# Varying a helical minibinder against an SH3b domain

An aspartate sits at the head of a loop rich in proline and threonine on this target, an SH3b domain-containing protein from Pseudomonadota. Nearby, aromatic rings share the site with several charged side chains.

Target sequence: MKLTRKSALLTVVGFSAIFATQALADRCKVMDPTGTPLNVRSAPQGRVIGQLPNGAQVQMVETEDDARGKIWARITRMDGRPVGWVFREFVSCY

Starting binder, 63 residues: MSAEARRIIRELEEILENPSSLSEIRRVIRRARDFRRENGDPDAESEIAELLWQVIELLRALQ

A model of the two together, with the target as the first chain:
């Protein structure tokens, strides 16, 4: 019965592979109206590993909520090189 | 929340309620920015950032 194979196989393939897809935004910048440089951290709630100046251009490659409901963004440079984690609220994307 | 974060929040709130001298407002702005830059307090970061923005806007209006 060849019709049964076609029906079952097509439905299953579509959903399994990529449910952990991050919210992608390929053109973003650091935006803090106070002008304070943005701390870059090793993980959500992690130690400070660097800082970005206000207006720095970045890409946002995933987000994660912490236990307190704050949203963190993992960012890269525009060429894709990794930077680290920042508060999502200080990243403005176009 | 750290004790220093609570002190910074209190100082920013007091300026918004009853503005002090321009030099004192500038001092508190610098202290809040330095605190955030050096390590901050992730649990207080959003609140400090919002209050700090309001105090900066108040300073601009007074100058």
């Amino acid at each position: 019965m060849k019709l049964t194979r076609k029906s079952a196989l097509l439905t299953v393939v579509g959903f399994s592979a990529i449910f952990a897809t991050q919210a992608l935004a390929d053109r973003c910048k650091v935006m803090d109206p106070t002008g304070t440089p943005l701390n870059v951290r090793s993980a959500p709630q992690g130690r400070v590993i660097g800082q970005l100046p206000n207006g720095a251009q970045v890409q946002m490659v995933e987000t994660e909520d912490d236990a307190r409901g704050k949203i963190w963004a993992r960012i890269t440079r525009m060429d894709g090189r990794p930077v680290g984690w920042v508060f999502r609220e200080f990243v403005s994307c176009y | 929340m750290s004790a220093e974060a609570r002190r910074i929040i209190r100082e920013l709130e007091e300026i918004l309620e009853n503005p002090s001298s321009l030099s004192e407002i500038r001092r508190v702005i610098r202290r809040a920015r330095d605190f955030r830059r050096e390590n901050g307090d992730p649990d207080a970061e959003s609140e400090i950032a919002e209050l700090l923005w309001q105090v900066i806007e108040l300073l601009r209006a007074l100058q």

At the start, the binder's second helix meets the target from Asp32 to Pro37. Its third helix also touches that loop and lies across the target's Trp72, Phe87 and Phe90. All structures and binding changes here are computed rather than measured, and reflect how a prediction rates each variant's interface. Each design is compared with the parent sequence, meaning the best one so far.

## D43E/E45D

The D43E/E45D design is predicted to diminish binding sharply. In the parent sequence, Asp43 forms a salt bridge with target Arg68, and Glu45 rests against target Phe87 and Phe90. Both substitutions preserve charge, so side-chain length may matter, although the variant has no reliable pose to inspect.

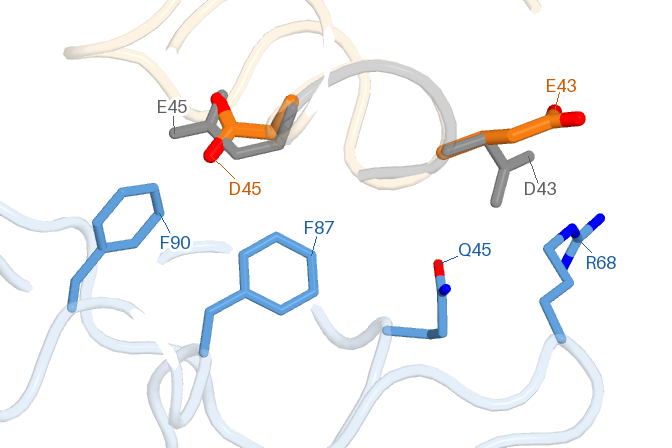
D43E/E45D laid onto the parent pose near target Arg68, Phe87 and Phe90, with old side chains gray, new ones orange and target residues blue. Throughout, dashed lines are the polar contacts of just the one model drawn; the text counts only contacts that most of the models share.

## S46G/W53A

S46G/W53A is also predicted to diminish binding greatly. Binder Ser46 hydrogen-bonds to target Glu89, while Trp53 covers target Pro33. The new arrangement is uncertain, but glycine lacks the hydroxyl and alanine the ring that these contacts would use.

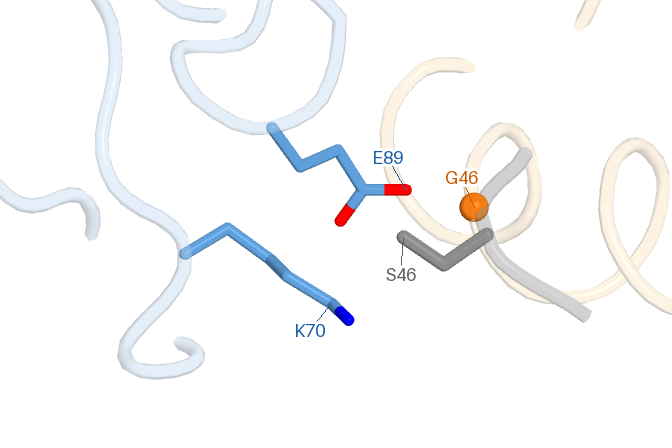
S46G beside target Lys70 and Glu89.

## R36L/E45D

Combining R36L with E45D steeply diminishes predicted binding. Binder Arg36 makes a salt bridge to target Asp32 and hydrogen bonds to target Thr34 and Thr36, none of which a leucine side chain can supply. With no clear pose and Glu45 also shortened, the loss cannot be assigned to either substitution.

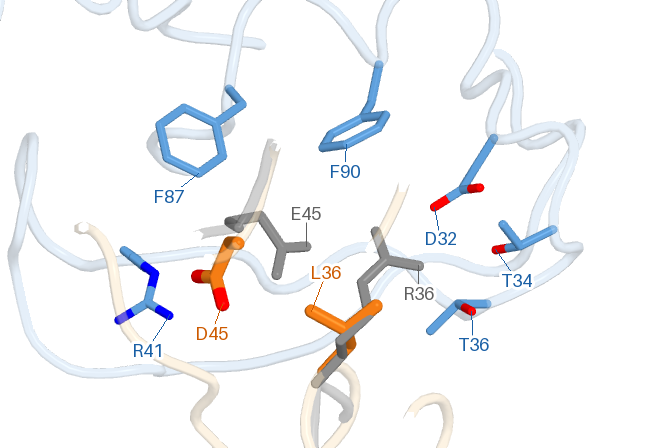
R36L/E45D overlaid on the parent pose, with target Asp32, Thr34, Thr36, Phe87 and Phe90.

## R36K/L52F

R36K/L52F is predicted to diminish binding. Lysine keeps the charge facing target Asp32 but offers fewer hydrogen-bond donors, and phenylalanine adds bulk where Leu52 meets target Thr34. Either could disturb the fit, which is not modelled with confidence.

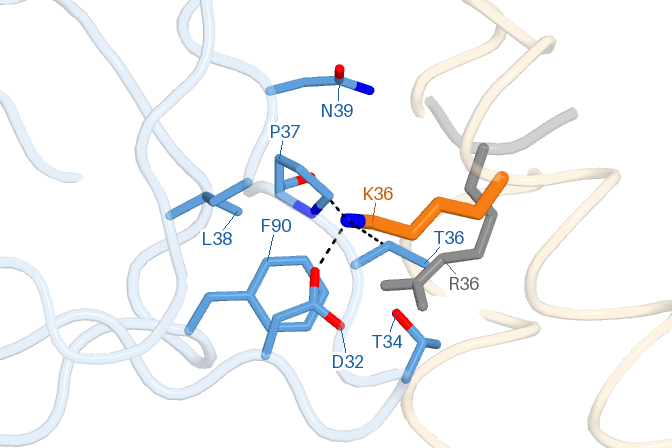
R36K near target Asp32, Thr34 and Thr36.

## D43W

On its own, D43W diminishes predicted binding. Where the tryptophan settles is unclear, but it cannot replace the salt bridge to target Arg68, a plausible reason for the decline.

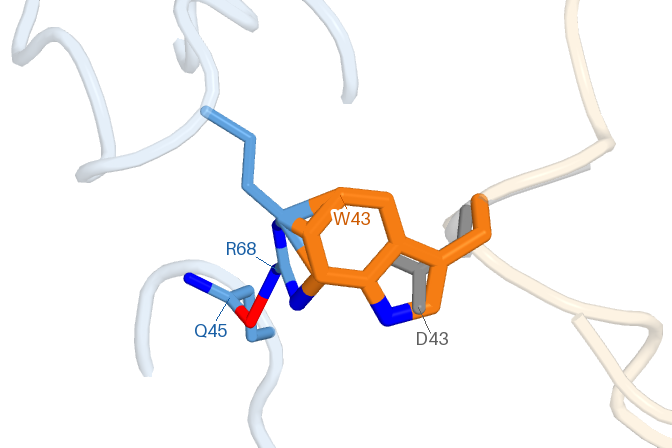
D43W next to target Gln45 and Arg68.

## E24T/R33M

E24T/R33M is predicted to diminish binding severely. Binder Glu24 has no consistent contact with the target, and Arg33 only grazes target Thr34 and Thr36. The variant cannot be placed reliably, and these sparse contacts do not explain the result.

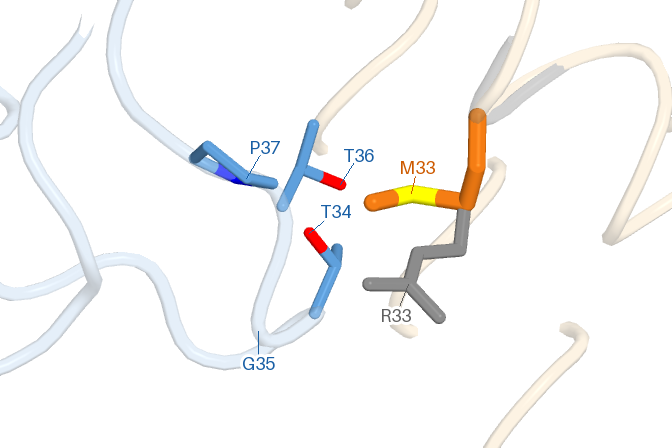
R33M superimposed on the parent pose beside target Thr34 through Pro37.

## R33M/D43K

With R33M/D43K, predicted binding is again much diminished. Lysine puts a positive charge where Asp43 pairs with target Arg68, which could turn attraction into repulsion. No dependable pose confirms this, and removing the charge of binder Arg33 may contribute too.

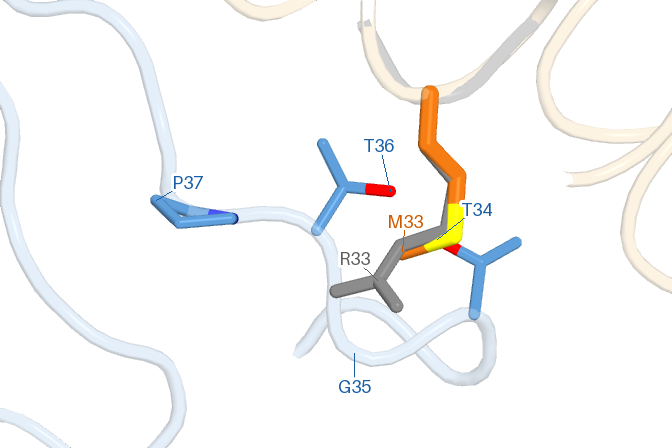
R33M placed on the parent pose, with target Thr34 and Thr36.

## R33K

R33K is predicted to boost binding, and this design replaces the start as the parent sequence. Like the arginine before it, Lys33 only brushes target Thr34 and Thr36. The positive charge survives on a smaller side chain, but the contacts offer no clear reason for the gain.

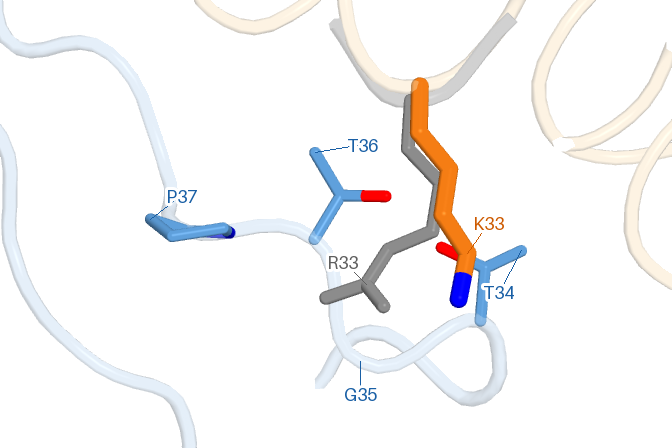
R33K alongside target Thr34, Gly35, Thr36 and Pro37.

## S46V

The S46V substitution diminishes predicted binding. Valine trades serine's hydrogen bond to target Glu89 for packing against that residue and Phe87, while binder Glu50 now sits near Glu89. A lost polar partner and two neighboring negative charges probably outweigh the added packing.

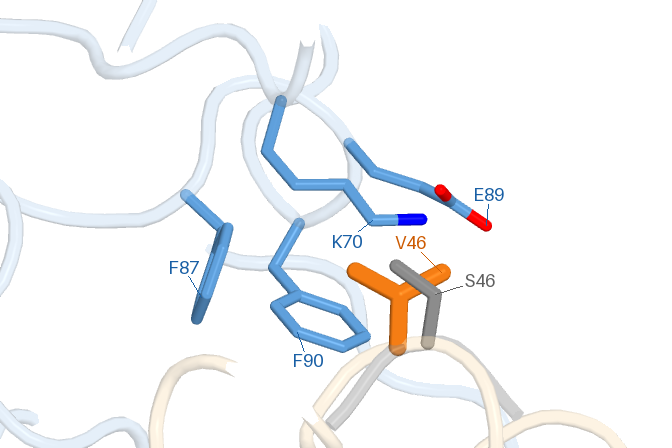
S46V among target Lys70, Phe87, Glu89 and Phe90.

## N39Q/A49F

N39Q/A49F is predicted to boost binding, and both substitutions carry forward. Binder Ala49 touches only target Phe90, whereas Phe49 also reaches target Asp32, Pro33 and Thr34. Binder Gln39 retains the backbone hydrogen bond to target Arg41.

The ring appears to fill space between the target's loop and its aromatic patch. That is an appealing explanation, though neither substitution is tested alone.

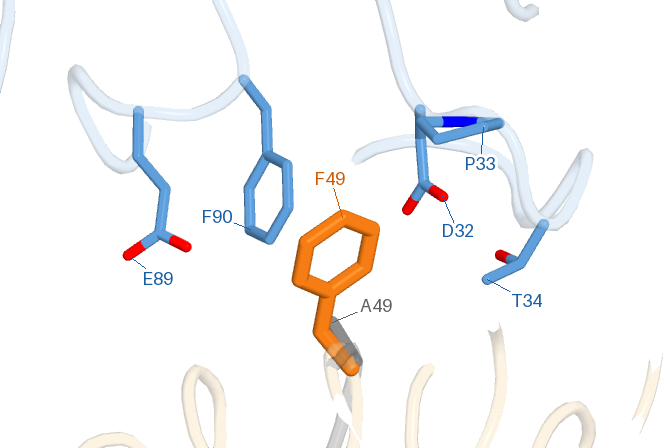
A49F with target Asp32, Pro33, Thr34 and Phe90.

## F49M/I56N

F49M/I56N greatly diminishes predicted binding. A flexible chain replaces the ring spanning target Pro33 and Phe90, and a polar amide replaces the isoleucine lying against target Thr34. Both may weaken nonpolar packing, though the resulting geometry is unresolved.

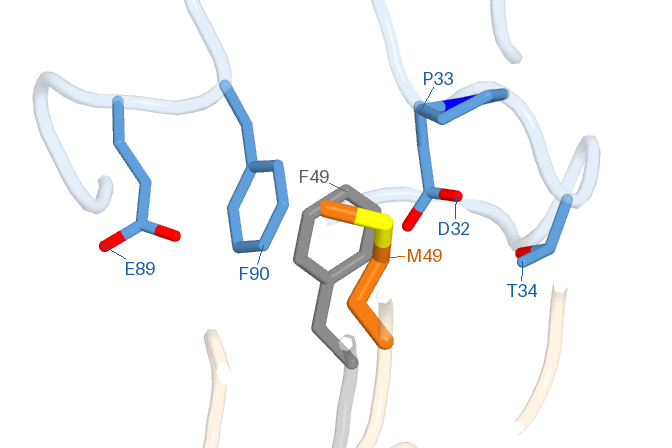
F49M near target Pro33, Thr34 and Phe90.

## G40W/I56T

The G40W/I56T design is predicted to diminish binding substantially. Gly40, in a binder loop, has only glancing contact with target Arg41, and tryptophan might crowd or strain that turn. Threonine also offers target Thr34 less nonpolar surface than Ile56 does. Without a trustworthy pose, both explanations remain open.

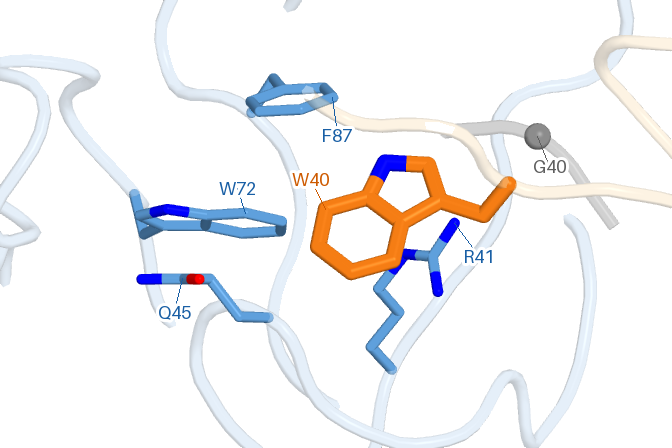
G40W with target Arg41, Gln45, Trp72 and Phe87.

## R36K

By itself, R36K is predicted to diminish binding sharply. Lys36 keeps the salt bridge to target Asp32 and the hydrogen bond to Thr36. It loses the hydrogen bond to target Thr34, the packing against Thr36 and the backbone bond to target Asn39.

Other contacts shift as well. Binder Lys33, Gly40 and Glu45 gain contacts with target Thr36, Arg41 and Asn39, respectively, while binder Arg37, Gln39 and Glu45 lose contacts with target Gln51, Arg41 and Phe90. Charge alone seems insufficient: arginine's broad guanidinium group can engage several partners at once and may hold the interface in register.

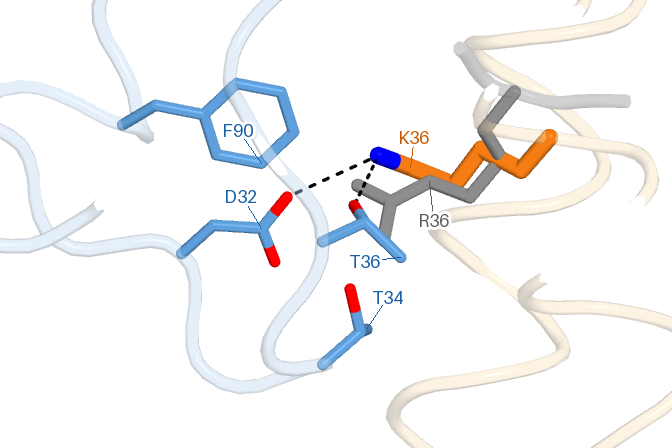
R36K facing target Asp32, Thr34 and Thr36.

## R37N

R37N strongly diminishes predicted binding. Binder Arg37 lies along target Pro37 and Gln51 and makes a backbone hydrogen bond to the latter. The variant's placement is uncertain, but asparagine is probably too short and polar to reproduce the packing of arginine's hydrocarbon stem.

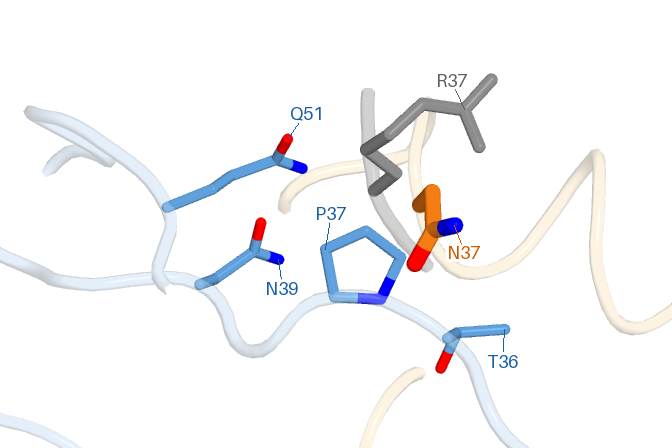
R37N beside target Pro37 and Gln51.

## R37M/Q39N

R37M/Q39N is predicted to boost binding and becomes the parent sequence. Met37 gives up packing against target Gln51 but keeps the backbone bond to it and the contact with target Pro37. Binder position 39 returns to asparagine, with the backbone bond to target Arg41 intact. The substitutions are not separated, but the result suggests that a long nonpolar chain can serve at position 37 without a charge.

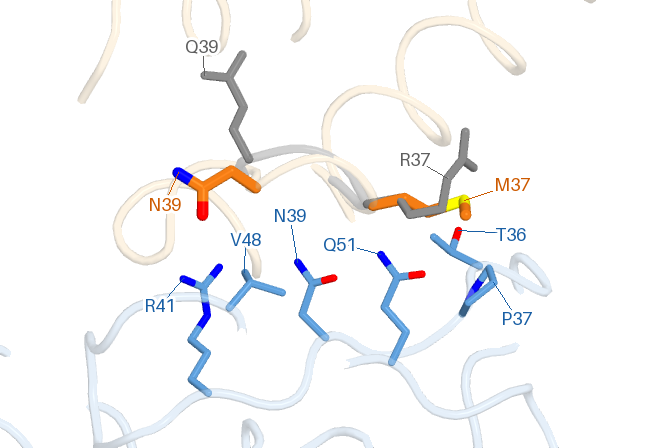
R37M/Q39N with target Pro37, Arg41 and Gln51.

## M37E/P42D

For M37E/P42D, predicted binding is heavily diminished. Met37 sits against target Pro37, and Pro42 against target Gln45 and Trp72. No firm pose emerges, but burying carboxylates at these packing sites would likely be costly, and losing proline could alter the start of the third helix.

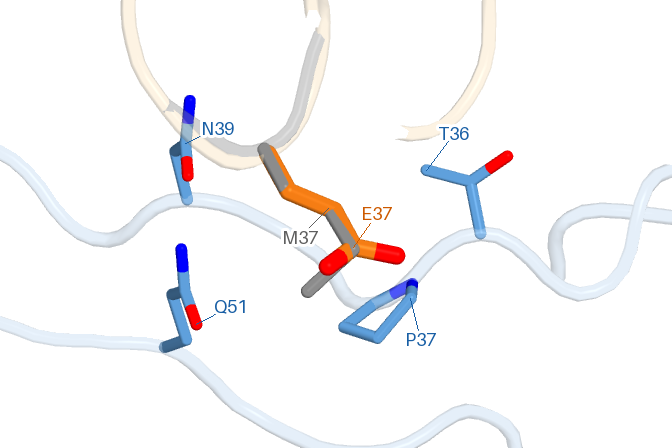
M37E mapped onto the parent pose near target Pro37 and Gln51.

## S46E/W53V

S46E/W53V is predicted to diminish binding. In this parent sequence, Ser46 hydrogen-bonds to both Lys70 and Glu89 of the target. Glutamate forms a salt bridge with the first but brings a like charge close to the second. Meanwhile, Val53 only skims target Pro33 and Thr34, giving up tryptophan's packing on the proline. A new contact between binder Lys33 and target Thr34 apparently does not compensate.

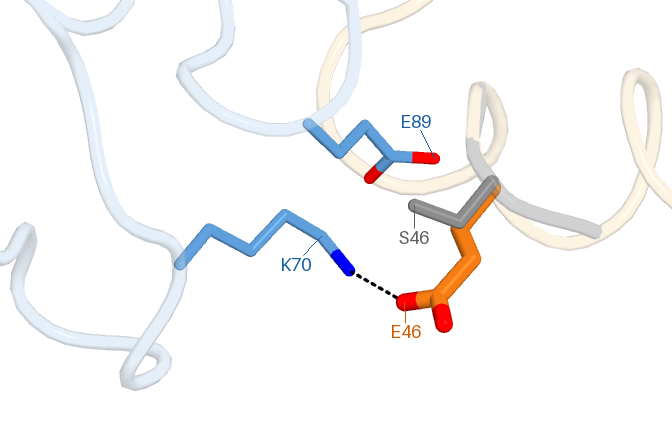
S46E near target Lys70 and Glu89.

## R36K/F49H

Together, R36K and F49H are predicted to diminish binding by a wide margin. Lysine is already unfavorable alone at position 36, and histidine offers target Pro33 and Phe90 a smaller, more polar ring. The pose is unreliable, and histidine's share of the loss is unknown.

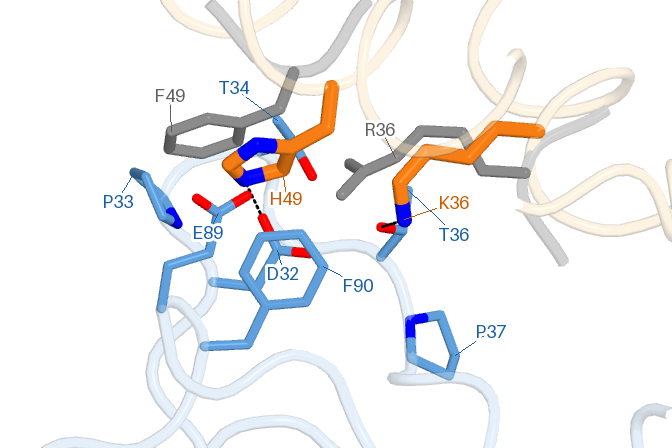
R36K/F49H with target Asp32, Pro33, Thr34, Thr36 and Phe90.

## R33K/R37M/A49F and what the target wants

The best design overall carries R33K/R37M/A49F. It is predicted to boost binding greatly over the start, and its interface is modelled with confidence.

Final sequence: MSAEARRIIRELEEILENPSSLSEIRRVIRRAKDFRMENGDPDAESEIFELLWQVIELLRALQ

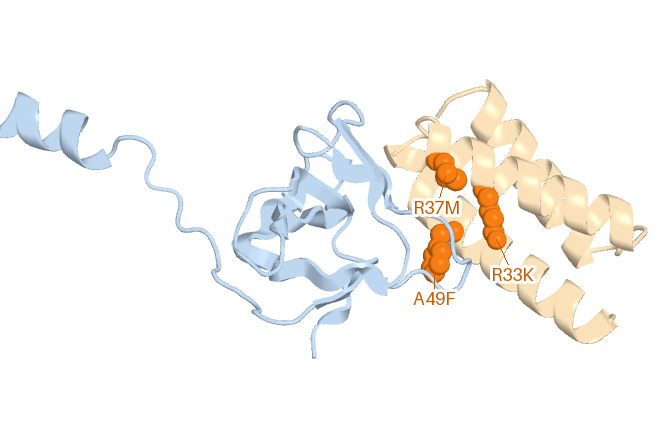
The final complex, with the target pale blue, the binder pale orange and the R33K/R37M/A49F side chains as orange spheres.

The predictions favor a binder that surrounds the target's Asp32 loop. Arginine at binder position 36 engages target Asp32, Thr34 and Thr36 together, and even lysine is a poor substitute. Lysine is preferred at position 33, where it hydrogen-bonds to the backbone of target Thr34 in the final model.

Around this polar center, the favored design supplies nonpolar surface: Met37 against target Pro37, Phe49 between the target loop and Phe90, Trp53 on target Pro33, and Leu52 and Ile56 against target Thr34. It also keeps Pro42 beside target Trp72, Asp43 paired with target Arg68, and Glu45 across target Phe87 and Phe90. A small, neutral hydroxyl at position 46 appears to suit the opposite charges of target Lys70 and Glu89.

The clearest things to avoid, each predicted to diminish binding on its own, are lysine at 36, asparagine at 37, tryptophan at 43 and valine at 46. Paired substitutions suggest, less certainly, that the other packing residues should not be made shorter or more polar.